# Exploring a minibinder for acyl carrier protein

The target is acyl carrier protein from Hyphomicrobiales.

Target sequence: MNFADYLEQVCAAIAVLWPTRRGVTPERFICFGADSLGVDGDDAVDLLMHLRKRFGTSFEQFPYDRYFGPEAGPPLGFLWKWLTGRPLEKLTVRDLARYMWNERQSLGH

Starting binder sequence: MSERERRRRLRLLRRAVRRLRGLRAMRRIPSSFLDAIERRGERRLNSSDALEIFMQKQRRTLVERVARSEEERREIREVFAEFFRELRA

Predicted complex (target, then binder):
């Protein structure tokens, strides 16, 4: 299986949880970004748990803090510092699949 | 899932949060943040995968966004390492 086939499978798996009219494409942003899937907080945990169950990715080294906000709403002032001090980075479906693929290759599969 | 296993996971979660509250690095964040970790973690006791993903996210957040020294990072990592070790046992 090559990456293109793997990416297609990851897109399909995400679409099960987030069936959108515009579809789940490699270019769609997961959380932060224009026209994103809007996946954050509990939704992010659910997504990664779903992908872990289906593809075996541990996500142990995944940089959660770069892409997703805090789990629970802290006081407004703290949330503002969180967002403006080190803003969230964009993560596409392709980027996520690449992370998963690279973790898979590092395990010798 | 058995009620015994659910109570075991709850004890593990509560112990990890109690250990985090005692760390110097946690003085820099609102106590409500750790309360939220405990509350939301309790919602995931029925699935070890979900609880593990949730706690991996919290570890990353605290290590990368709250800790300011390698010593503080090691302290936080140790709390989570024990949690994951016992969860997987």
């Amino acid at each position: 299986m090559n990456f293109a086939d793997y990416l297609e499978q990851v897109c399909a798996a995400i679409a099960v949880l987030w069936p959108t009219r515009r579809g789940v494409t490699p270019e769609r942003f997961i959380c932060f970004g224009a026209d994103s899937l809007g996946v954050d907080g509990d939704d992010a945990v659910d997504l990664l748990m779903h992908l872990r169950k289906r593809f075996g990715t541990s996500f142990e080294q995944f940089p959660y803090d770069r892409y997703f906000g805090p789990e629970a709403g802290p006081p407004l002032g703290f949330l503002w510092k969180w967002l403006t001090g080190r803003p969230l980075e964009k993560l596409t479906v392709r980027d996520l699949a690449r992370y998963m693929w690279n973790e898979r290759q590092s395990l010798g599969h | 899932m058995s009620e015994r296993e659910r109570r075991r996971r709850l004890r593990l979660l509560r112990r990890a949060v109690r250990r985090l509250r005692g760390l110097r690095a946690m003085r820099r964040i609102p106590s409500s943040f750790l309360d939220a970790i405990e509350r939301r973690g309790e919602r995931r006791l029925n699935s070890s995968d979900a609880l593990e993903i949730f706690m991996q996210k919290q570890r990353r957040t605290l290590v990368e966004r709250v800790a300011r020294s390698e010593e503080e990072r090691r302290e936080i990592r140790e709390v989570f390492a024990e949690f994951f070790r016992e969860l997987r046992a």

All structures and substitution outcomes here are computed predictions, not measurements.

## 1. Arg60Asp

The starting binder is our first template. Its Arg60, in helix 4, rests against target Pro63 and Tyr64 and forms a salt bridge with Asp65. If you try Arg60Asp, what do you anticipate?

Result: A large predicted decline. The candidate has no reliable placement, plausibly because aspartate repels target Asp65.

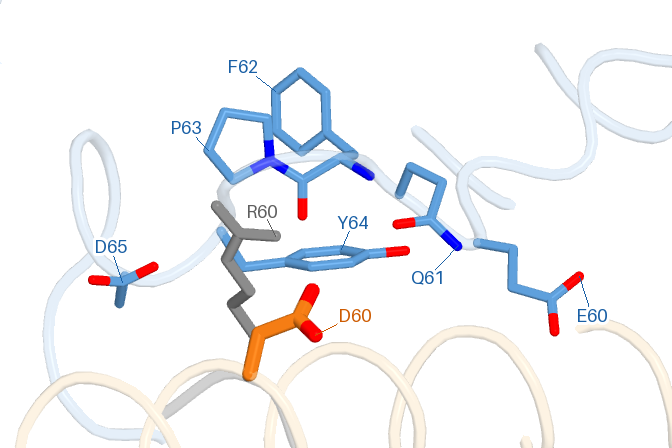
Arg60Asp overlaid on the template's pose near target Pro63, Tyr64 and Asp65, with the old side chain gray, the new orange and target residues blue. Throughout, dashed lines are the polar contacts of just the one model drawn; the description keeps to bonds found in a majority of the models.

## 2. Lys57Ala

Binder Lys57, in helix 4, touches target Tyr64, hydrogen-bonds to the Gly69 backbone and pairs with Glu71. What consequence does Lys57Ala have?

Result: Predicted binding weakens. No dependable complex emerges, probably because alanine cannot make either polar link.

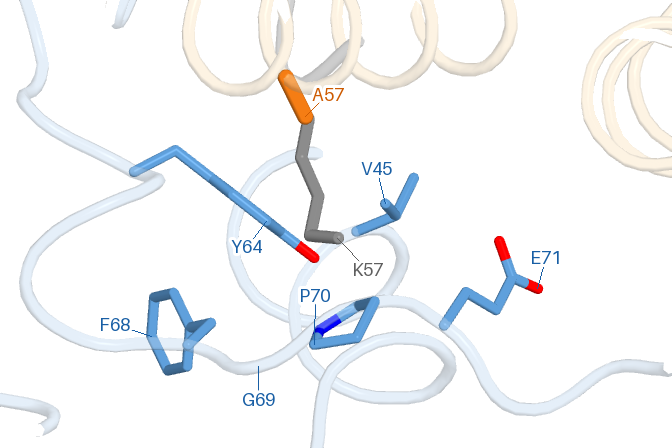
Lys57Ala beside target Tyr64, Gly69 and Glu71.

## 3. Asp49Ser

Binder Asp49, in helix 4, lies against target Arg52 and Lys53, forming a salt bridge with the arginine. Would Asp49Ser be an upgrade?

Result: No, a large predicted downgrade. The binder's position becomes uncertain, suggesting that this basic patch needs a negative partner.

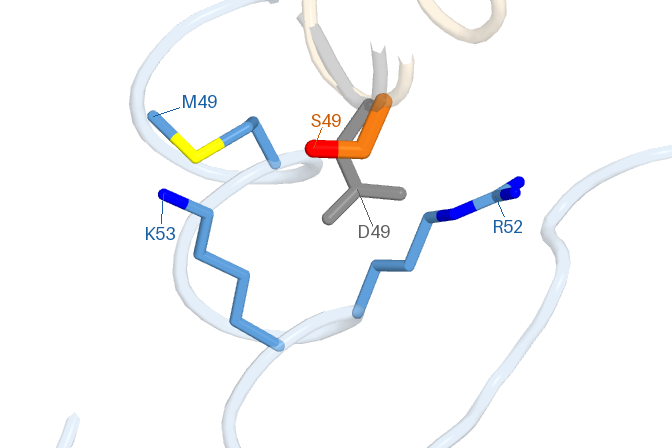
Asp49Ser overlaid on the template's pose near target Arg52 and Lys53.

## 4. Ala50Arg, Phe54Arg and Arg59Leu

In binder helix 4, Ala50 touches target Met49, Phe54 meets target Val45 and Glu71, and Arg59 hydrogen-bonds to target Glu60's backbone. What do you expect from Ala50Arg, Phe54Arg and Arg59Leu together?

Result: A steep predicted decline, with no trustworthy arrangement. Arginines may suit the greasy Val45 and Met49 surface poorly, but no substitution can be blamed alone.

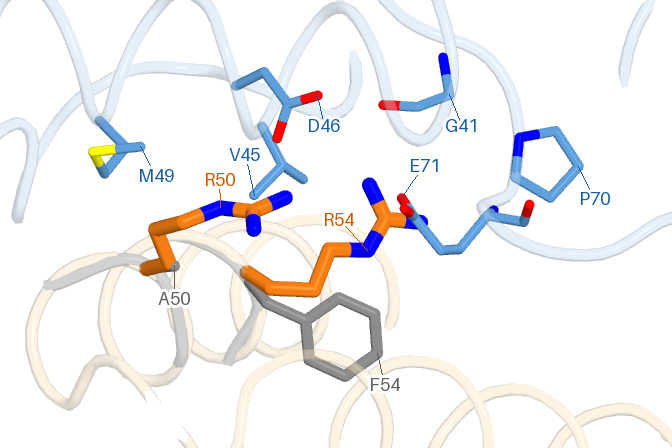
Phe54Arg and Ala50Arg overlaid on the template's pose near target Val45, Met49 and Glu71.

## 5. Arg60His

Binder Arg60 still contacts target Pro63, Tyr64 and Asp65. What does Arg60His do to binding?

Result: Predicted binding becomes much stronger, and this candidate becomes the template. Histidine keeps those neighbors, replacing the Asp65 salt bridge with a hydrogen bond. Binder Phe33 gains target Pro74 and Trp82, and binder Val66 also reaches Trp82. A compact hydrogen-bonding ring may fit better than a long cation.

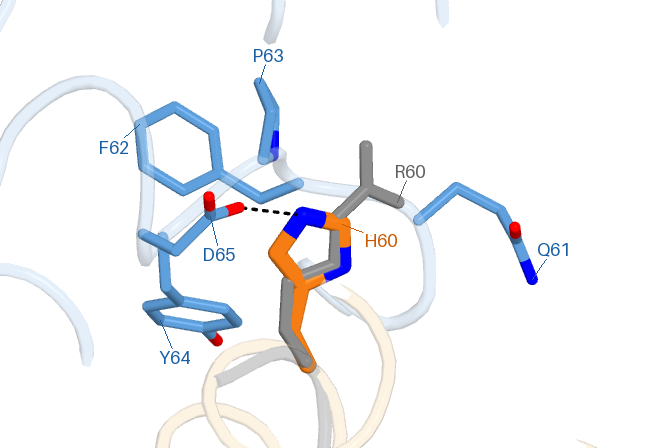
Arg60His beside target Pro63, Tyr64 and Asp65.

## 6. Asp49Glu

Binder Asp49 pairs with target Arg52 and touches Lys53. Suppose you swap in Asp49Glu: is that an upgrade?

Result: No, a predicted downgrade. Glutamate keeps Lys53 but loses Arg52, so length appears to matter alongside charge.

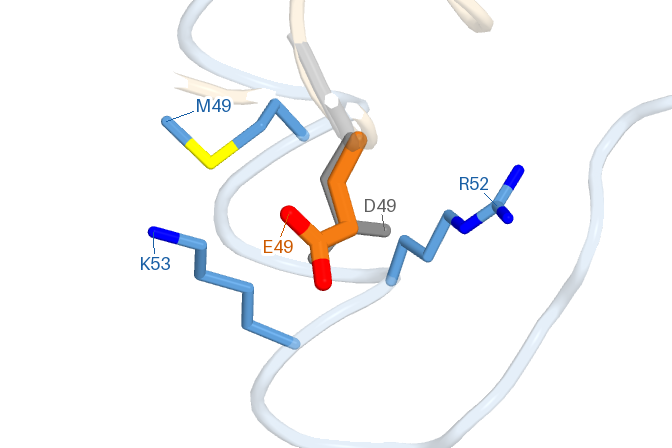
Asp49Glu beside target Arg52 and Lys53.

## 7. Arg44Phe

Binder Arg44, in helix 3, forms salt bridges with target Asp42 and Asp46, hydrogen-bonds to Asp42's backbone and touches Val45. What would you anticipate from Arg44Phe?

Result: Essentially no predicted change, so the template stays. The ring lies against Asp42 and Val45, perhaps offsetting the lost salt bridges. Binder Lys57 gains target Phe68, while binder Phe33 and Val66 lose their recently gained contacts.

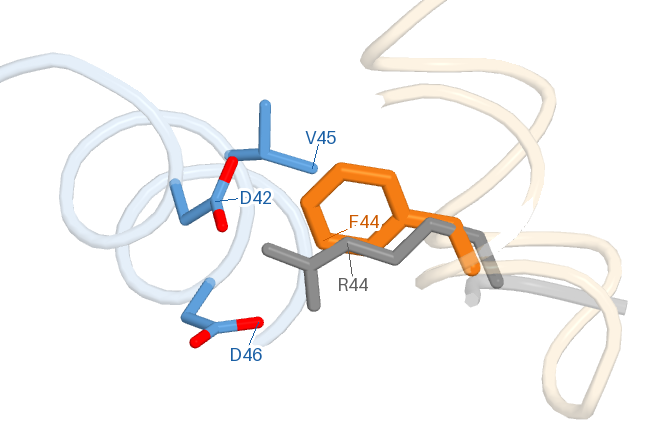
Arg44Phe beside target Asp42, Val45 and Asp46.

## 8. Phe54Leu, Gln58Met and Arg88Glu

Binder Phe54 touches target Val45 and Glu71, and binder Gln58, also in helix 4, hydrogen-bonds to that glutamate. Arg88, in binder helix 5, has no persistent contact. What follows from Phe54Leu, Gln58Met and Arg88Glu?

Result: Much weaker predicted binding. Leu54 retains only Val45, Met58 just grazes Glu71, and Glu88 stays unengaged. Binder Pro30 loses target Pro75 and Phe78. Loosening the hold on Glu71 may contribute, though the substitutions are not separated.

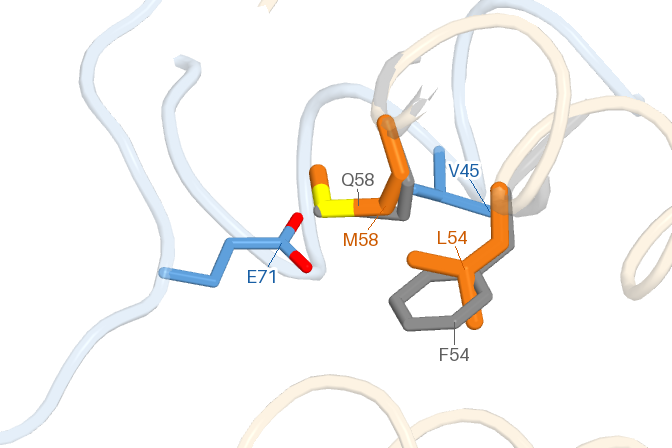
Phe54Leu and Gln58Met beside target Val45 and Glu71.

## 9. Arg44Gly

Binder Arg44 spans target Asp42, Val45 and Asp46. Would Arg44Gly be a step up?

Result: No, a predicted step down. Glycine makes no lasting contact, and binder Val66 loses target Trp82. With no side chain, presumably nothing compensates for the missing salt bridges.

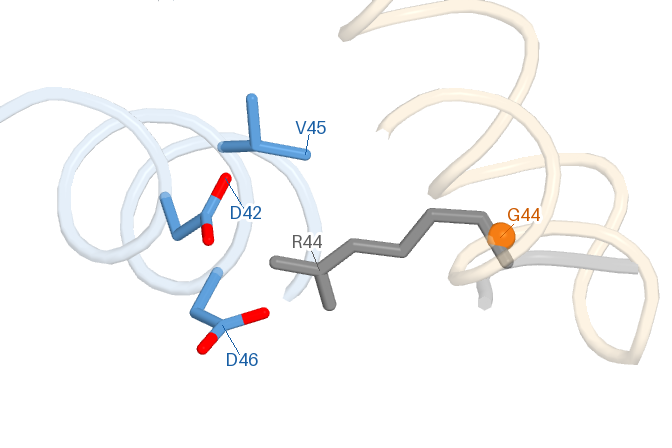
Arg44Gly beside target Asp42, Val45 and Asp46.

## 10. Thr61Arg

Binder Thr61, in helix 4, rests against target Trp82. If you try Thr61Arg, what do you expect?

Result: A large predicted decline. Arginine reaches target Pro70 and Trp80 and pairs with Glu71, but the binder shifts, and its Ile29 and Pro30 lose target Phe78. Accommodating the long side chain seemingly costs more than the salt bridge returns.

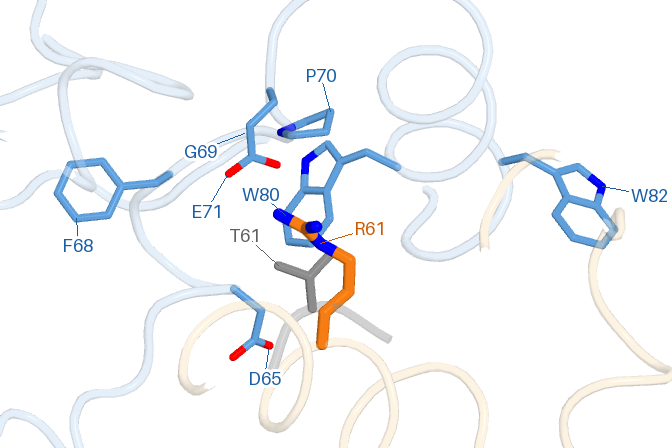
Thr61Arg among target Pro70, Glu71, Trp80 and Trp82.

## 11. Ile53Asn

Binder Ile53, in helix 4, nestles among target Val45, Leu48, Met49, Arg52 and Phe59. What consequence does Ile53Asn have?

Result: Predicted binding is far weaker, with no convincing docked structure. A polar amide probably cannot replace isoleucine on this largely hydrophobic patch.

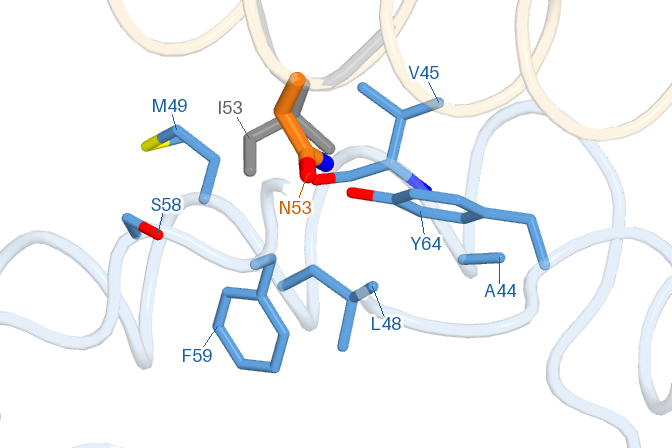
Ile53Asn overlaid on the template's pose near target Val45, Leu48, Met49 and Phe59.

## 12. Arg44Met

Binder Arg44 still engages target Asp42, Val45 and Asp46. Is Arg44Met an upgrade?

Result: No, a predicted downgrade. Methionine touches only Val45, and binder Phe33 and Val66 lose target Trp82. Arginine and phenylalanine both also reach Asp42, which may explain their advantage.

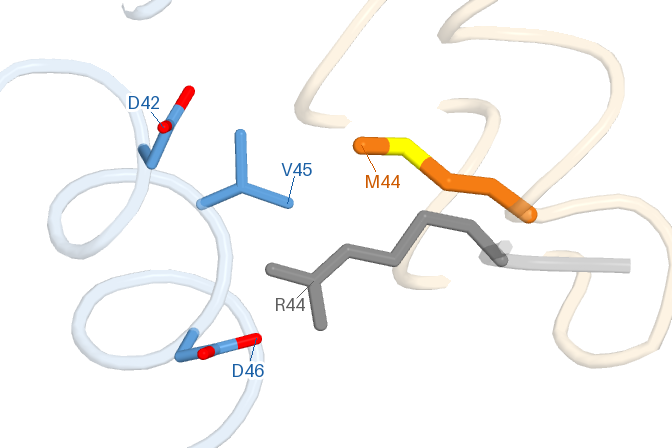
Arg44Met beside target Asp42, Val45 and Asp46.

## 13. Thr61Asn

Binder Thr61 leans on target Trp82. What do you anticipate from Thr61Asn?

Result: A predicted improvement, making this the template. Asparagine still touches Trp82, while binder Val66 loses it. These contacts do not explain the gain.

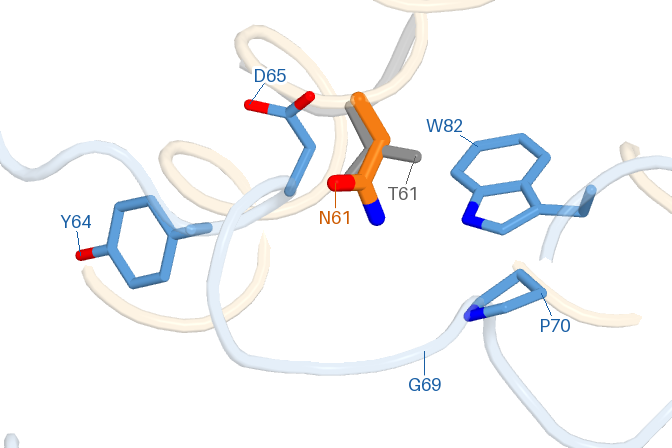
Thr61Asn near target Asp65 and Trp82.

## 14. Gln56Arg

Binder Gln56, in helix 4, touches target Glu60 and hydrogen-bonds to Tyr64. How does Gln56Arg affect binding?

Result: Predicted binding weakens sharply. Arginine keeps both neighbors and bonds to target Ser58's backbone, but loses the Tyr64 hydrogen bond and approaches target Arg52. Repulsion there is a likely cost, and binder Ile29 and Pro30 also lose target Phe78.

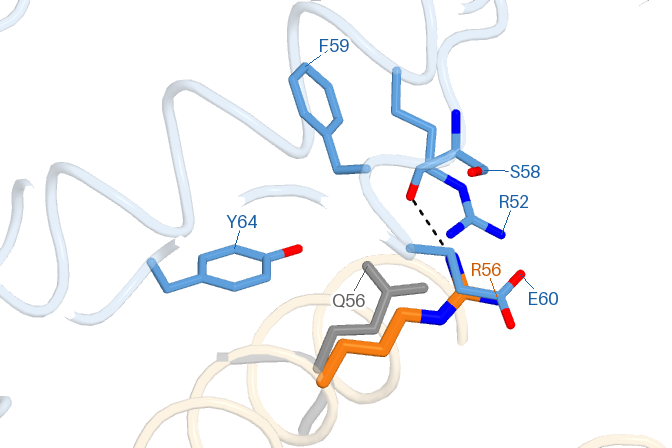
Gln56Arg among target Arg52, Ser58, Glu60 and Tyr64.

## 15. Lys57Ala

In the current template, Lys57 still engages target Tyr64, Gly69 and Glu71. Would Lys57Ala be an upgrade here?

Result: No, a large predicted downgrade. Alanine keeps Tyr64 but loses the Gly69 hydrogen bond and Glu71 salt bridge. Lysine's polar tip appears valuable in both templates.

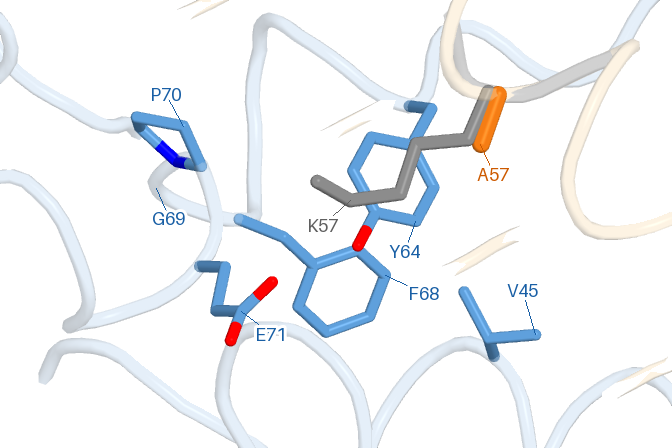
Lys57Ala beside target Tyr64, Gly69 and Glu71.

## 16. Ile29Leu, Arg40Ala and Gln56Phe

Binder loop residue Ile29 touches target Phe78. Arg40, in binder helix 3, pairs with target Asp42 and touches Glu71, while binder Gln56 meets target Glu60 and Tyr64. What do you expect from Ile29Leu, Arg40Ala and Gln56Phe?

Result: A predicted improvement, and all three are kept. Leu29 brushes target Leu83, Ala40 retains only Glu71, and Phe56 lies against target Phe59, Glu60 and Tyr64. Binder Arg59 gains a salt bridge to Glu60, while binder Ile53 loses target Phe59. Aromatic packing may help, but the credit cannot be divided.

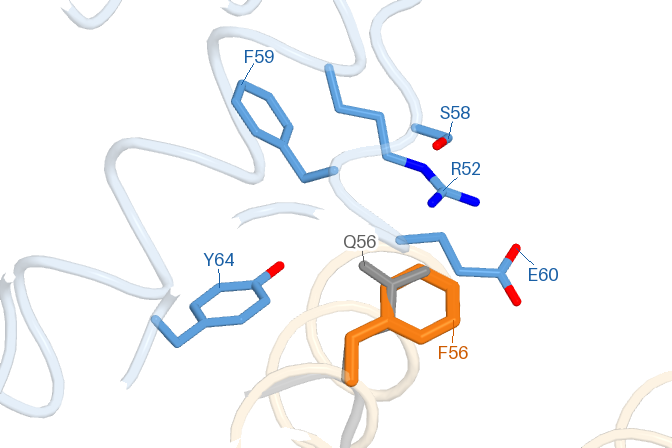
Gln56Phe among target Phe59, Glu60 and Tyr64.

## What the target asks of a binder

The best design carries Ile29Leu, Arg40Ala, Gln56Phe, Arg60His and Thr61Asn, and is predicted to bind far better than the start.

Final sequence: MSERERRRRLRLLRRAVRRLRGLRAMRRLPSSFLDAIERAGERRLNSSDALEIFMFKQRHNLVERVARSEEERREIREVFAEFFRELRA

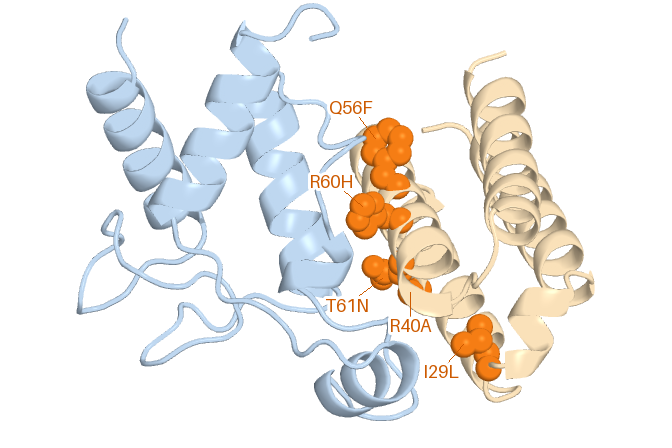
The final complex, with the target pale blue, the binder pale orange and side chains that differ from the start as orange spheres.

The predictions favor an interface carried by binder helix 4: hydrophobic Ile53 against target Val45, Leu48 and Met49, short acidic Asp49 against target Arg52, and Lys57 reaching target Gly69 and Glu71. They prefer compact polar residues at binder positions 60 and 61, where histidine and asparagine both hydrogen-bond to target Asp65 in the final model. On helix 3, position 44 does best with arginine or phenylalanine, covering target Asp42 and Val45. Binder Phe54, Phe56 and Gln58 are supported only by grouped substitutions.

The predictions disfavor placing like charges beside target Asp65 or Arg52, a polar amide at binder position 53, alanine at 57 and arginine at 61.